Antibody edits against a Campylobacterales molybdenum-pterin binding domain

The target is a molybdenum-pterin binding domain-containing protein from Campylobacterales, possibly a single domain of it.

Target sequence: MNKLEAKVLKIKSKESLNLVSFSFNSKTLSMISLDLNEEIKEQKKVLLSVKPTNITLAKNFEGFLSSSNRLLGKIANIEIGELLSSVTCDVDGTFIEAIITTNSLEQMNLALEEEIILLFKASDLAILEVLND

Starting antibody Fv: VH: DVQLQESGPSLVKPSQTLSLTCSVTGDSVEDDKWSWIRKFPGNRLEYMGYVGLFDETGYNPSLKSRISITRDTSKNQYYLDLNSVTTEDTATYYCANNKLDYWGQGTLVTVSA VL: DIVLTQSPATLSVTPGNSVSLSCRASQSIDTVLHWYQQKSHESPRLLIKYASYLQSGIPSRFRGRGRGTRFRLSINSVETEDFGMYFCQQSAKFPKTFGGGTKLEIK

Predicted structure:
Amino acid sequence: MNKLEAKVLKIKSKESLNLVSFSFNSKTLSMISLDLNEEIKEQKKVLLSVKPTNITLAKNFEGFLSSSNRLLGKIANIEIGELLSSVTCDVDGTFIEAIITTNSLEQMNLALEEEIILLFKASDLAILEVLND
Amino acid sequence: DVQLQESGPSLVKPSQTLSLTCSVTGDSVEDDKWSWIRKFPGNRLEYMGYVGLFDETGYNPSLKSRISITRDTSKNQYYLDLNSVTTEDTATYYCANNKLDYWGQGTLVTVSA
Amino acid sequence: DIVLTQSPATLSVTPGNSVSLSCRASQSIDTVLHWYQQKSHESPRLLIKYASYLQSGIPSRFRGRGRGTRFRLSINSVETEDFGMYFCQQSAKFPKTFGGGTKLEIK
Repeated sequence: MNKLEAKVLKIKSKESLNLVSFSFNSKTLSMISLDLNEEIKEQKKVLLSVKPTNITLAKNFEGFLSSSNRLLGKIANIEIGELLSSVTCDVDGTFIEAIITTNSLEQMNLALEEEIILLFKASDLAILEVLND
Repeated sequence: DVQLQESGPSLVKPSQTLSLTCSVTGDSVEDDKWSWIRKFPGNRLEYMGYVGLFDETGYNPSLKSRISITRDTSKNQYYLDLNSVTTEDTATYYCANNKLDYWGQGTLVTVSA
Repeated sequence: DIVLTQSPATLSVTPGNSVSLSCRASQSIDTVLHWYQQKSHESPRLLIKYASYLQSGIPSRFRGRGRGTRFRLSINSVETEDFGMYFCQQSAKFPKTFGGGTKLEIK
């Protein structure tokens, strides 16, 4: 499970549905959540999570994607499995893991130190806990 | 926040199977890879292997004929089975996540007649 | 398997002095080397990830450097709480492997 330290920027709600934005390393992330905890307020520091299997990797990409969350990183490690491979990316000192099929790894010809875009949907981001100063 | 806890017997006889359980809280076993590591007398650490998504496993070649790592996502647990143990398998056994930044407290298993 | 050779095996130091621990890999592992501390009756504690990234809650007197096959862990002004075992560990090539450790002890 990837963990990202962030700060709540904005909350838009209709009934139980919440659209929350966060500041993470000067970038904006978005989350869709049901039944948001009442202690979650603007300016609160939080620990966010995203599953490694929910991260899409892209390089040399142009166009439009519905994935709201996009981070630029550099490949720090590749762990090759028989069917699944783990790619760990350095995003300004935060190490984020993506798990992809080994076939995809080979087709993309990924290498250490390569720049890579990490993509994930607003529905795949979650708040784990509120952080104290 | 993530916690791992080993459980199982502290004494196993030679030729038997060593069986350990790791209980995980604060994270879901189904969403990551999970490892077993052991520390021998004399402070030598050995990475034993992992179980991950879709029950994919990877085993240290030194152990691959004797080792089995499995998981039960409904109990949020994963397991180590090491067959045909000898006194040379006496070690402290740890469970840990894939990144090896969360470790259990370790359990000493002694293999002795 | 990638062999990690740590030196020295034992390092005796008076508190307040600085030390440097070495880890050498049998082949290049780029920066995919991590440092752990293990005190008696405790599990390993991650200090430094990817050669140089200090983990949250670890004192700034710990510093890592290296790339390729040669890596060092430095402790500036050793404190009494720093005595124990130190291990390097690589994740570049399966299986993950550990160094033989350096015991840091009071002189």

The site is mostly strands and loops, mixing nonpolar residues such as L84, F95 and L112 with charged ones such as K51, E97 and E113. Numbering runs sequentially along each chain. Antibody residues are marked heavy-chain or light-chain; all others are the target's. Every structure and verdict here comes from computation, not from measured affinity. Each mutant is built on the working design, the best so far, and compared with it.

What happens with heavy-chain N98E and K99S plus light-chain S91A and A92Y?

Prediction: Computed binding goes down, and the starting design stays. Heavy-chain N98 hydrogen-bonds to E97 beforehand, so a glutamate there may be repelled. The mutant cannot be placed reliably, however, and no single edit can be blamed.

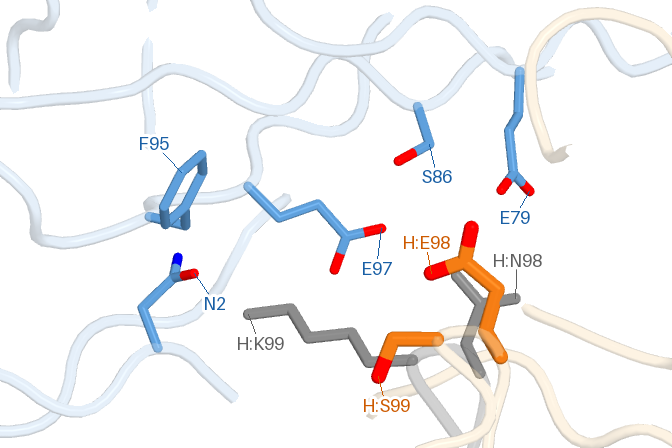
Heavy-chain N98E and K99S near E79, F95 and E97, with old side chains gray, new ones orange and target residues blue. Dashes in these pictures mark polar contacts in a single prediction; the discussion ignores those that don't recur across predictions.

How about heavy-chain W34D with light-chain D30Y and S91L?

Prediction: This mutant is superior by the score and becomes the working design. In light-chain CDR-L1, D30 sits near the like-charged E113, whereas tyrosine rests against L112, plausibly trading repulsion for nonpolar contact. Light-chain L91 keeps the backbone hydrogen bond to N77, and heavy-chain position 34 has no steady contact either way. Elsewhere, light-chain K96 gains a salt bridge to E79, heavy-chain D32 leaves M1 and E97, and heavy-chain N98 releases E97. The edits share the credit.

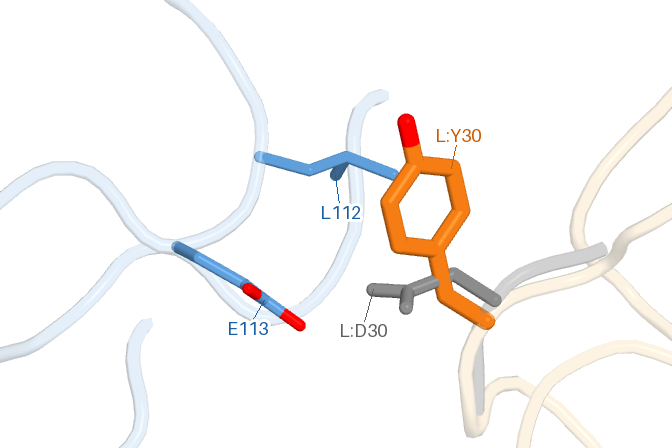
Light-chain D30Y beside L112 and E113.

What does light-chain F94A do?

Prediction: The mutant is less likely to bind, by the model, and is dropped. Neither side chain at this CDR-L3 position steadily touches the target, so contacts do not explain the loss.

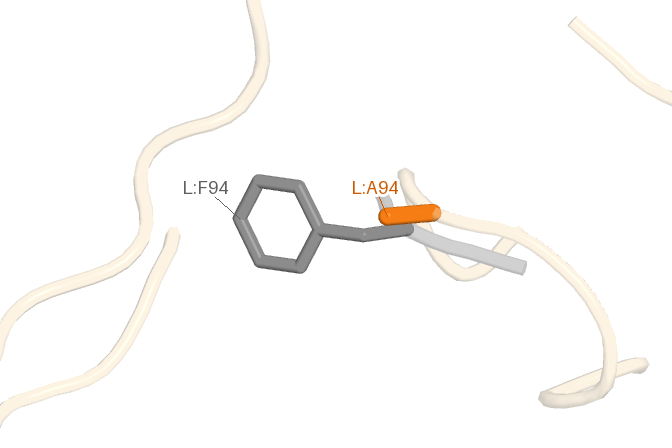
Light-chain F94A, with no target residue close enough to draw.

What follows from heavy-chain L53Y and E56L with light-chain Y50R and Y53F?

Prediction: Computed binding falls steeply, with no dependable pose, so none is kept. The edits disturb heavy-chain L53 against L84 and I99, heavy-chain E56's hydrogen bond to the E82 backbone, and light-chain Y50 and Y53 around F95. Leucine cannot make that side-chain bond, and arginine may suit the nonpolar patch poorly.

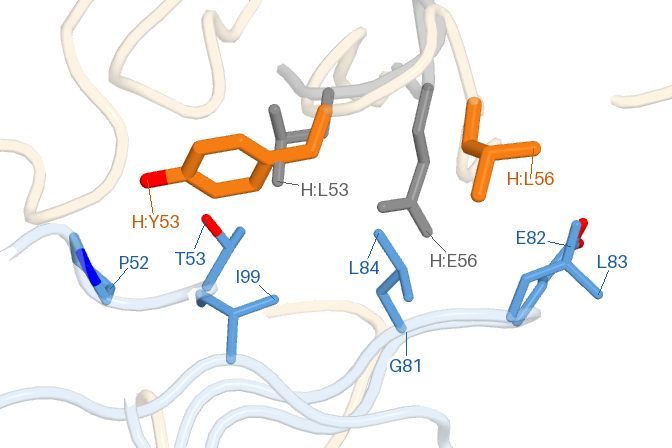
Heavy-chain L53Y and E56L near E82, L83, L84 and I99.

And heavy-chain K99S alone?

Prediction: It is inferior by the score, so lysine stays. Here this CDR-H3 lysine forms a salt bridge with E97, while serine makes no steady contact. Light-chain K96 also loses its bridge to E79, though light-chain Y30 gains a hydrogen bond to E113. The lost charge pairs probably outweigh that gain.

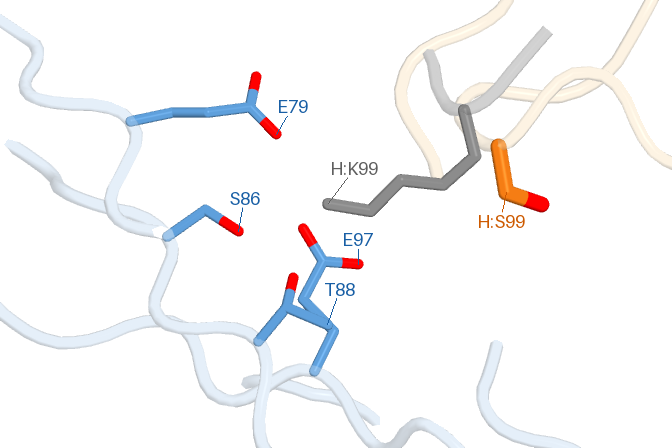
Heavy-chain K99S near E79, S86, T88 and E97.

How do heavy-chain F54N and K99Q fare with light-chain K49V and Y50M?

Prediction: The mutant is much less likely to bind, by the model, and is set aside. It removes heavy-chain F54's ring from L84, heavy-chain K99's charge from E97, and the light-chain K49 and Y50 side chains from F95. With its placement uncertain, these possible costs cannot be separated.

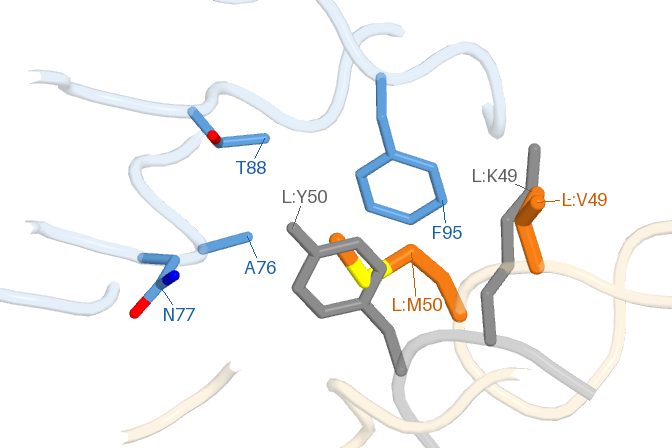
Light-chain Y50M and K49V near A76, N77, T88 and F95.

What about light-chain Y53F by itself?

Prediction: Computed binding is about level, and tyrosine is retained. Phenylalanine gives up the hydrogen bond to D90 but still lies against G93 and F95, suggesting that the hydroxyl adds little at this CDR-L2 position.

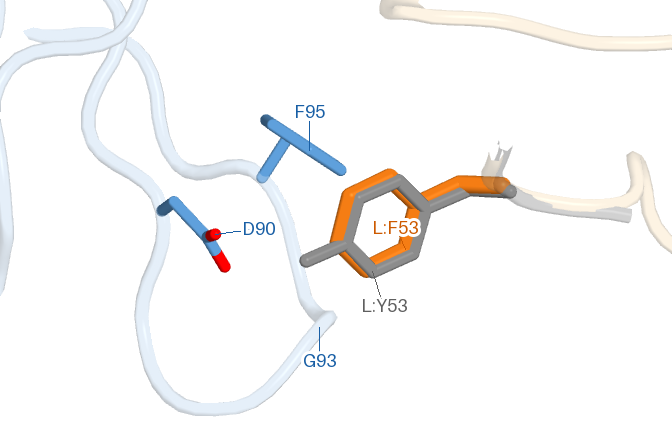
Light-chain Y53F beside D90, G93 and F95.

What comes of heavy-chain E56D and Y102P with light-chain Y53I and K96Y?

Prediction: The result is far inferior by the score, lacks a trustworthy pose and is discarded. A shorter acid at heavy-chain 56 may miss the E82 backbone, light-chain I53 offers F95 no ring, and light-chain Y96 cannot form a salt bridge with E79. Heavy-chain Y102 only grazes K3 to begin with.

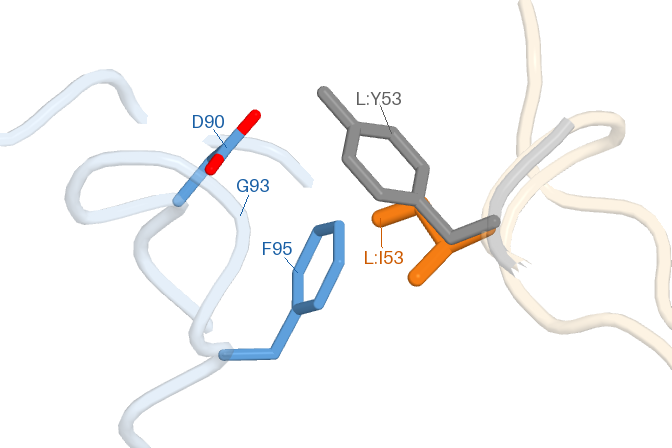
Light-chain Y53I near D90, G93 and F95, laid onto the earlier design's pose.

What is the effect of heavy-chain G52M?

Prediction: Computed binding goes up, and the edit is carried forward. Glycine has no steady contact from this CDR-H2 position, but methionine's flexible, nonpolar side chain reaches L84. Heavy-chain E56 also gains packing on L83 and hydrogen bonds to the L83 and L84 backbone, while heavy-chain L53 loses I99. A closer fit along this stretch is the likely reason.

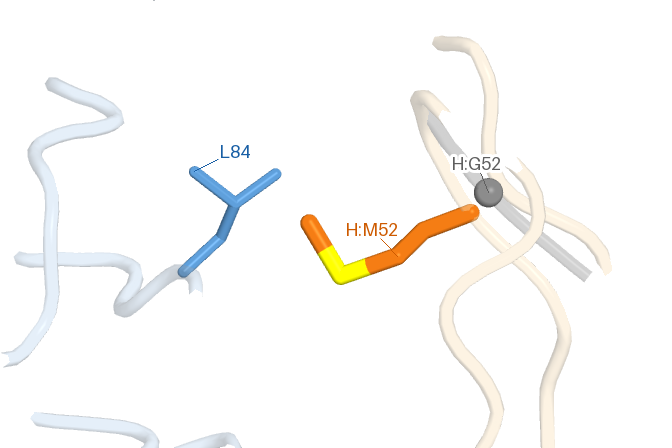
Heavy-chain G52M beside L84.

How does the design take heavy-chain M52G and K99H with light-chain Y30E?

Prediction: By the model it is far less likely to bind, so the working design stands. No reliable pose emerges. The edits take heavy-chain methionine off L84 and replace the light-chain ring against L112 and E113 with an acid that E113 may repel. Heavy-chain K99 by now only brushes M1.

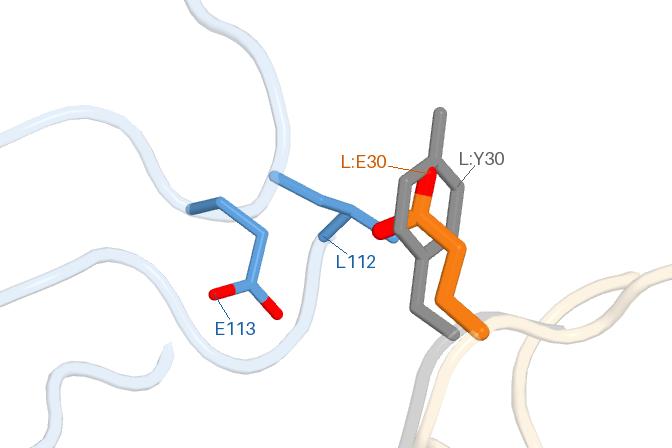
Light-chain Y30E beside L112 and E113.

What do light-chain V32I, K49R and L91G bring?

Prediction: The score hardly moves, and they are not adopted. On the light chain, I32 adds L112 to its N77 contact, R49 largely loses touch with F95, and G91 keeps the backbone hydrogen bond to N77, which needs no side chain. Heavy-chain L53 regains I99. Gains and losses may cancel.

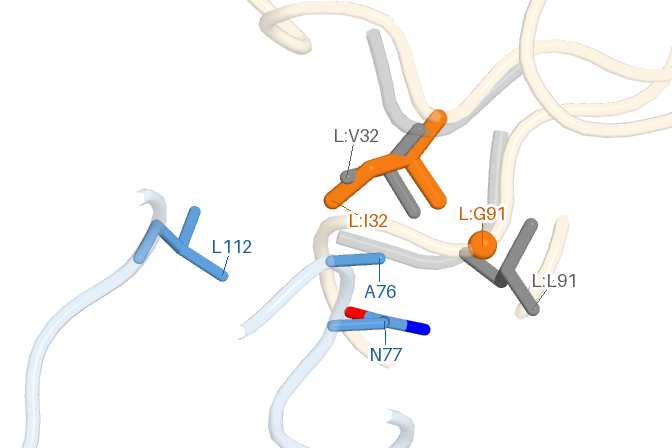
Light-chain V32I and L91G near A76, N77 and L112.

And light-chain A92Y on its own?

Prediction: The mutant is more likely to bind, by the model, and takes over as the working design. Alanine in CDR-L3 only skims N77 and I78; tyrosine reaches L112, probably covering more of that nonpolar side chain. Its presence in the inferior first mutant said little about its own worth.

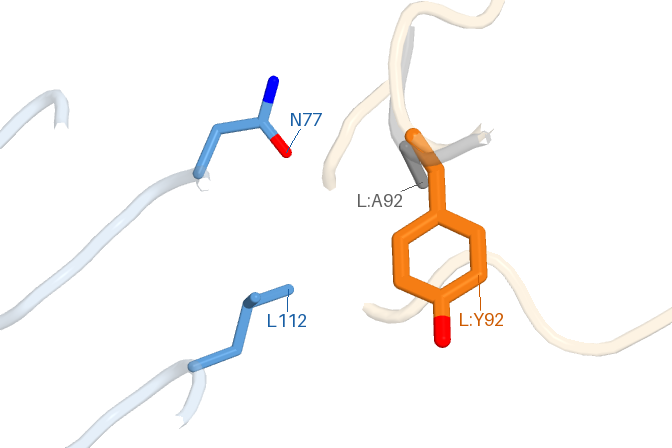
Light-chain A92Y near N77 and L112.

What results from heavy-chain V29I, D31E, D55N and K99S?

Prediction: Computed binding rises, and all four are kept. In heavy-chain CDR-H1, D31 touches M1 and forms a salt bridge with K51; the longer glutamate instead lies along K51, P52 and T53, hydrogen-bonding to T53's side chain and backbone. Heavy-chain positions 29 and 55 have no steady contact before or after. Heavy-chain L53 picks up I99, and heavy-chain N98 shifts its hydrogen bond from E97 to E79. Heavy-chain K99 has no salt bridge left to lose, which may be why serine is now tolerated. No edit's share is isolated.

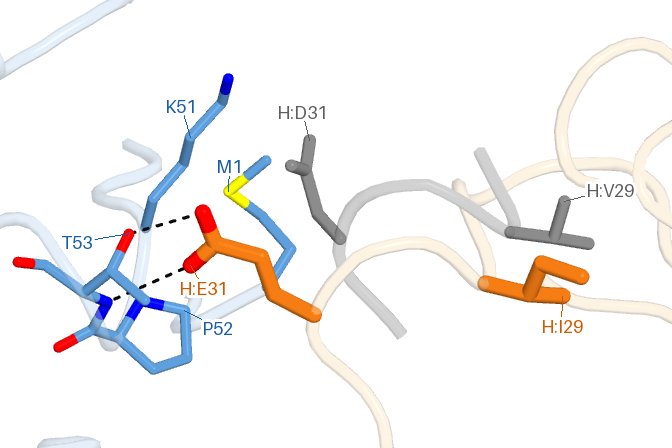
Heavy-chain D31E and V29I near M1, K51, P52 and T53.

Where do light-chain Y30W, Y50Q and Y92N lead?

Prediction: This mutant is greatly inferior by the score and goes no further. Light-chain Y30 and Y92 both cover L112, and light-chain Y50 spans A76, N77, T88 and F95. The smaller amides probably cannot replace that packing, though without a credible pose tryptophan's part is unknown.

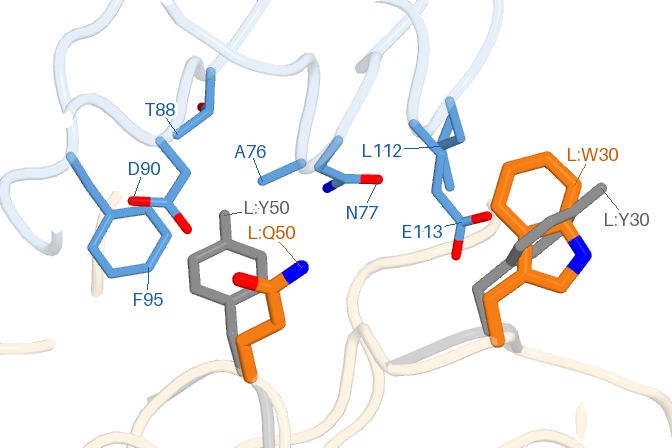
Light-chain Y50Q and Y30W near A76, F95 and L112, laid onto the earlier design's pose.

What about heavy-chain Y50K and L53I with light-chain Y50K and Y92D?

Prediction: Computed binding drops sharply, the pose is unresolved, and the working design remains. Charges replace the light-chain rings against F95 and L112, a likely mismatch for nonpolar surfaces. Heavy-chain L53I reshapes a contact with I99, while heavy-chain Y50 scarcely reaches G81 beforehand.

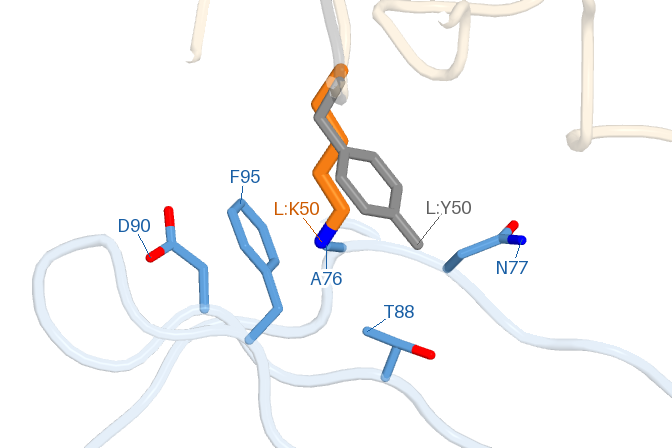
Light-chain Y50K near A76, N77, T88 and F95, laid onto the earlier design's pose.

The best design overall carries heavy-chain V29I, D31E, W34D, G52M, D55N and K99S with light-chain D30Y, S91L and A92Y. It is far superior to the start by the score, and its interface is predicted with confidence.

Final sequence: VH: DVQLQESGPSLVKPSQTLSLTCSVTGDSIEEDKDSWIRKFPGNRLEYMGYVMLFNETGYNPSLKSRISITRDTSKNQYYLDLNSVTTEDTATYYCANNSLDYWGQGTLVTVSA VL: DIVLTQSPATLSVTPGNSVSLSCRASQSIYTVLHWYQQKSHESPRLLIKYASYLQSGIPSRFRGRGRGTRFRLSINSVETEDFGMYFCQQLYKFPKTFGGGTKLEIK

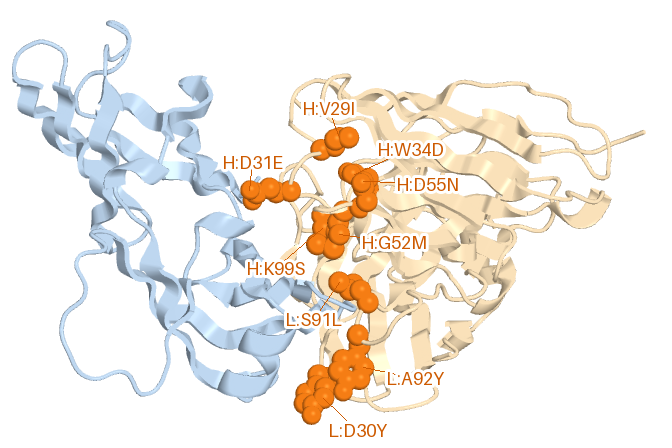
The final complex, with the target pale blue, the antibody pale orange and side chains that differ from the start as orange spheres.

What does this target want from a binder?

The predictions favor nonpolar cover at three patches: light-chain tyrosines 30 and 92 on L112, light-chain Y50 and an aromatic residue at 53 on F95, and heavy-chain M52 and L53 on L84 and I99. Single edits support heavy-chain M52 and light-chain Y92 most directly. Around these patches, the favored design has long acids at heavy-chain 31 and 56, hydrogen-bonding to T53 and the E82 to L84 backbone, and positive charges facing target acids: heavy-chain K33 and light-chain K96 at E79, and light-chain R67 at E113.

The predictions argue against an acid at light-chain 30 and against replacing light-chain Y50, although both lessons rest on combined edits. They also disfavor trimming light-chain F94 to alanine, despite its lack of steady contact, and removing heavy-chain K99 while it still pairs with E97.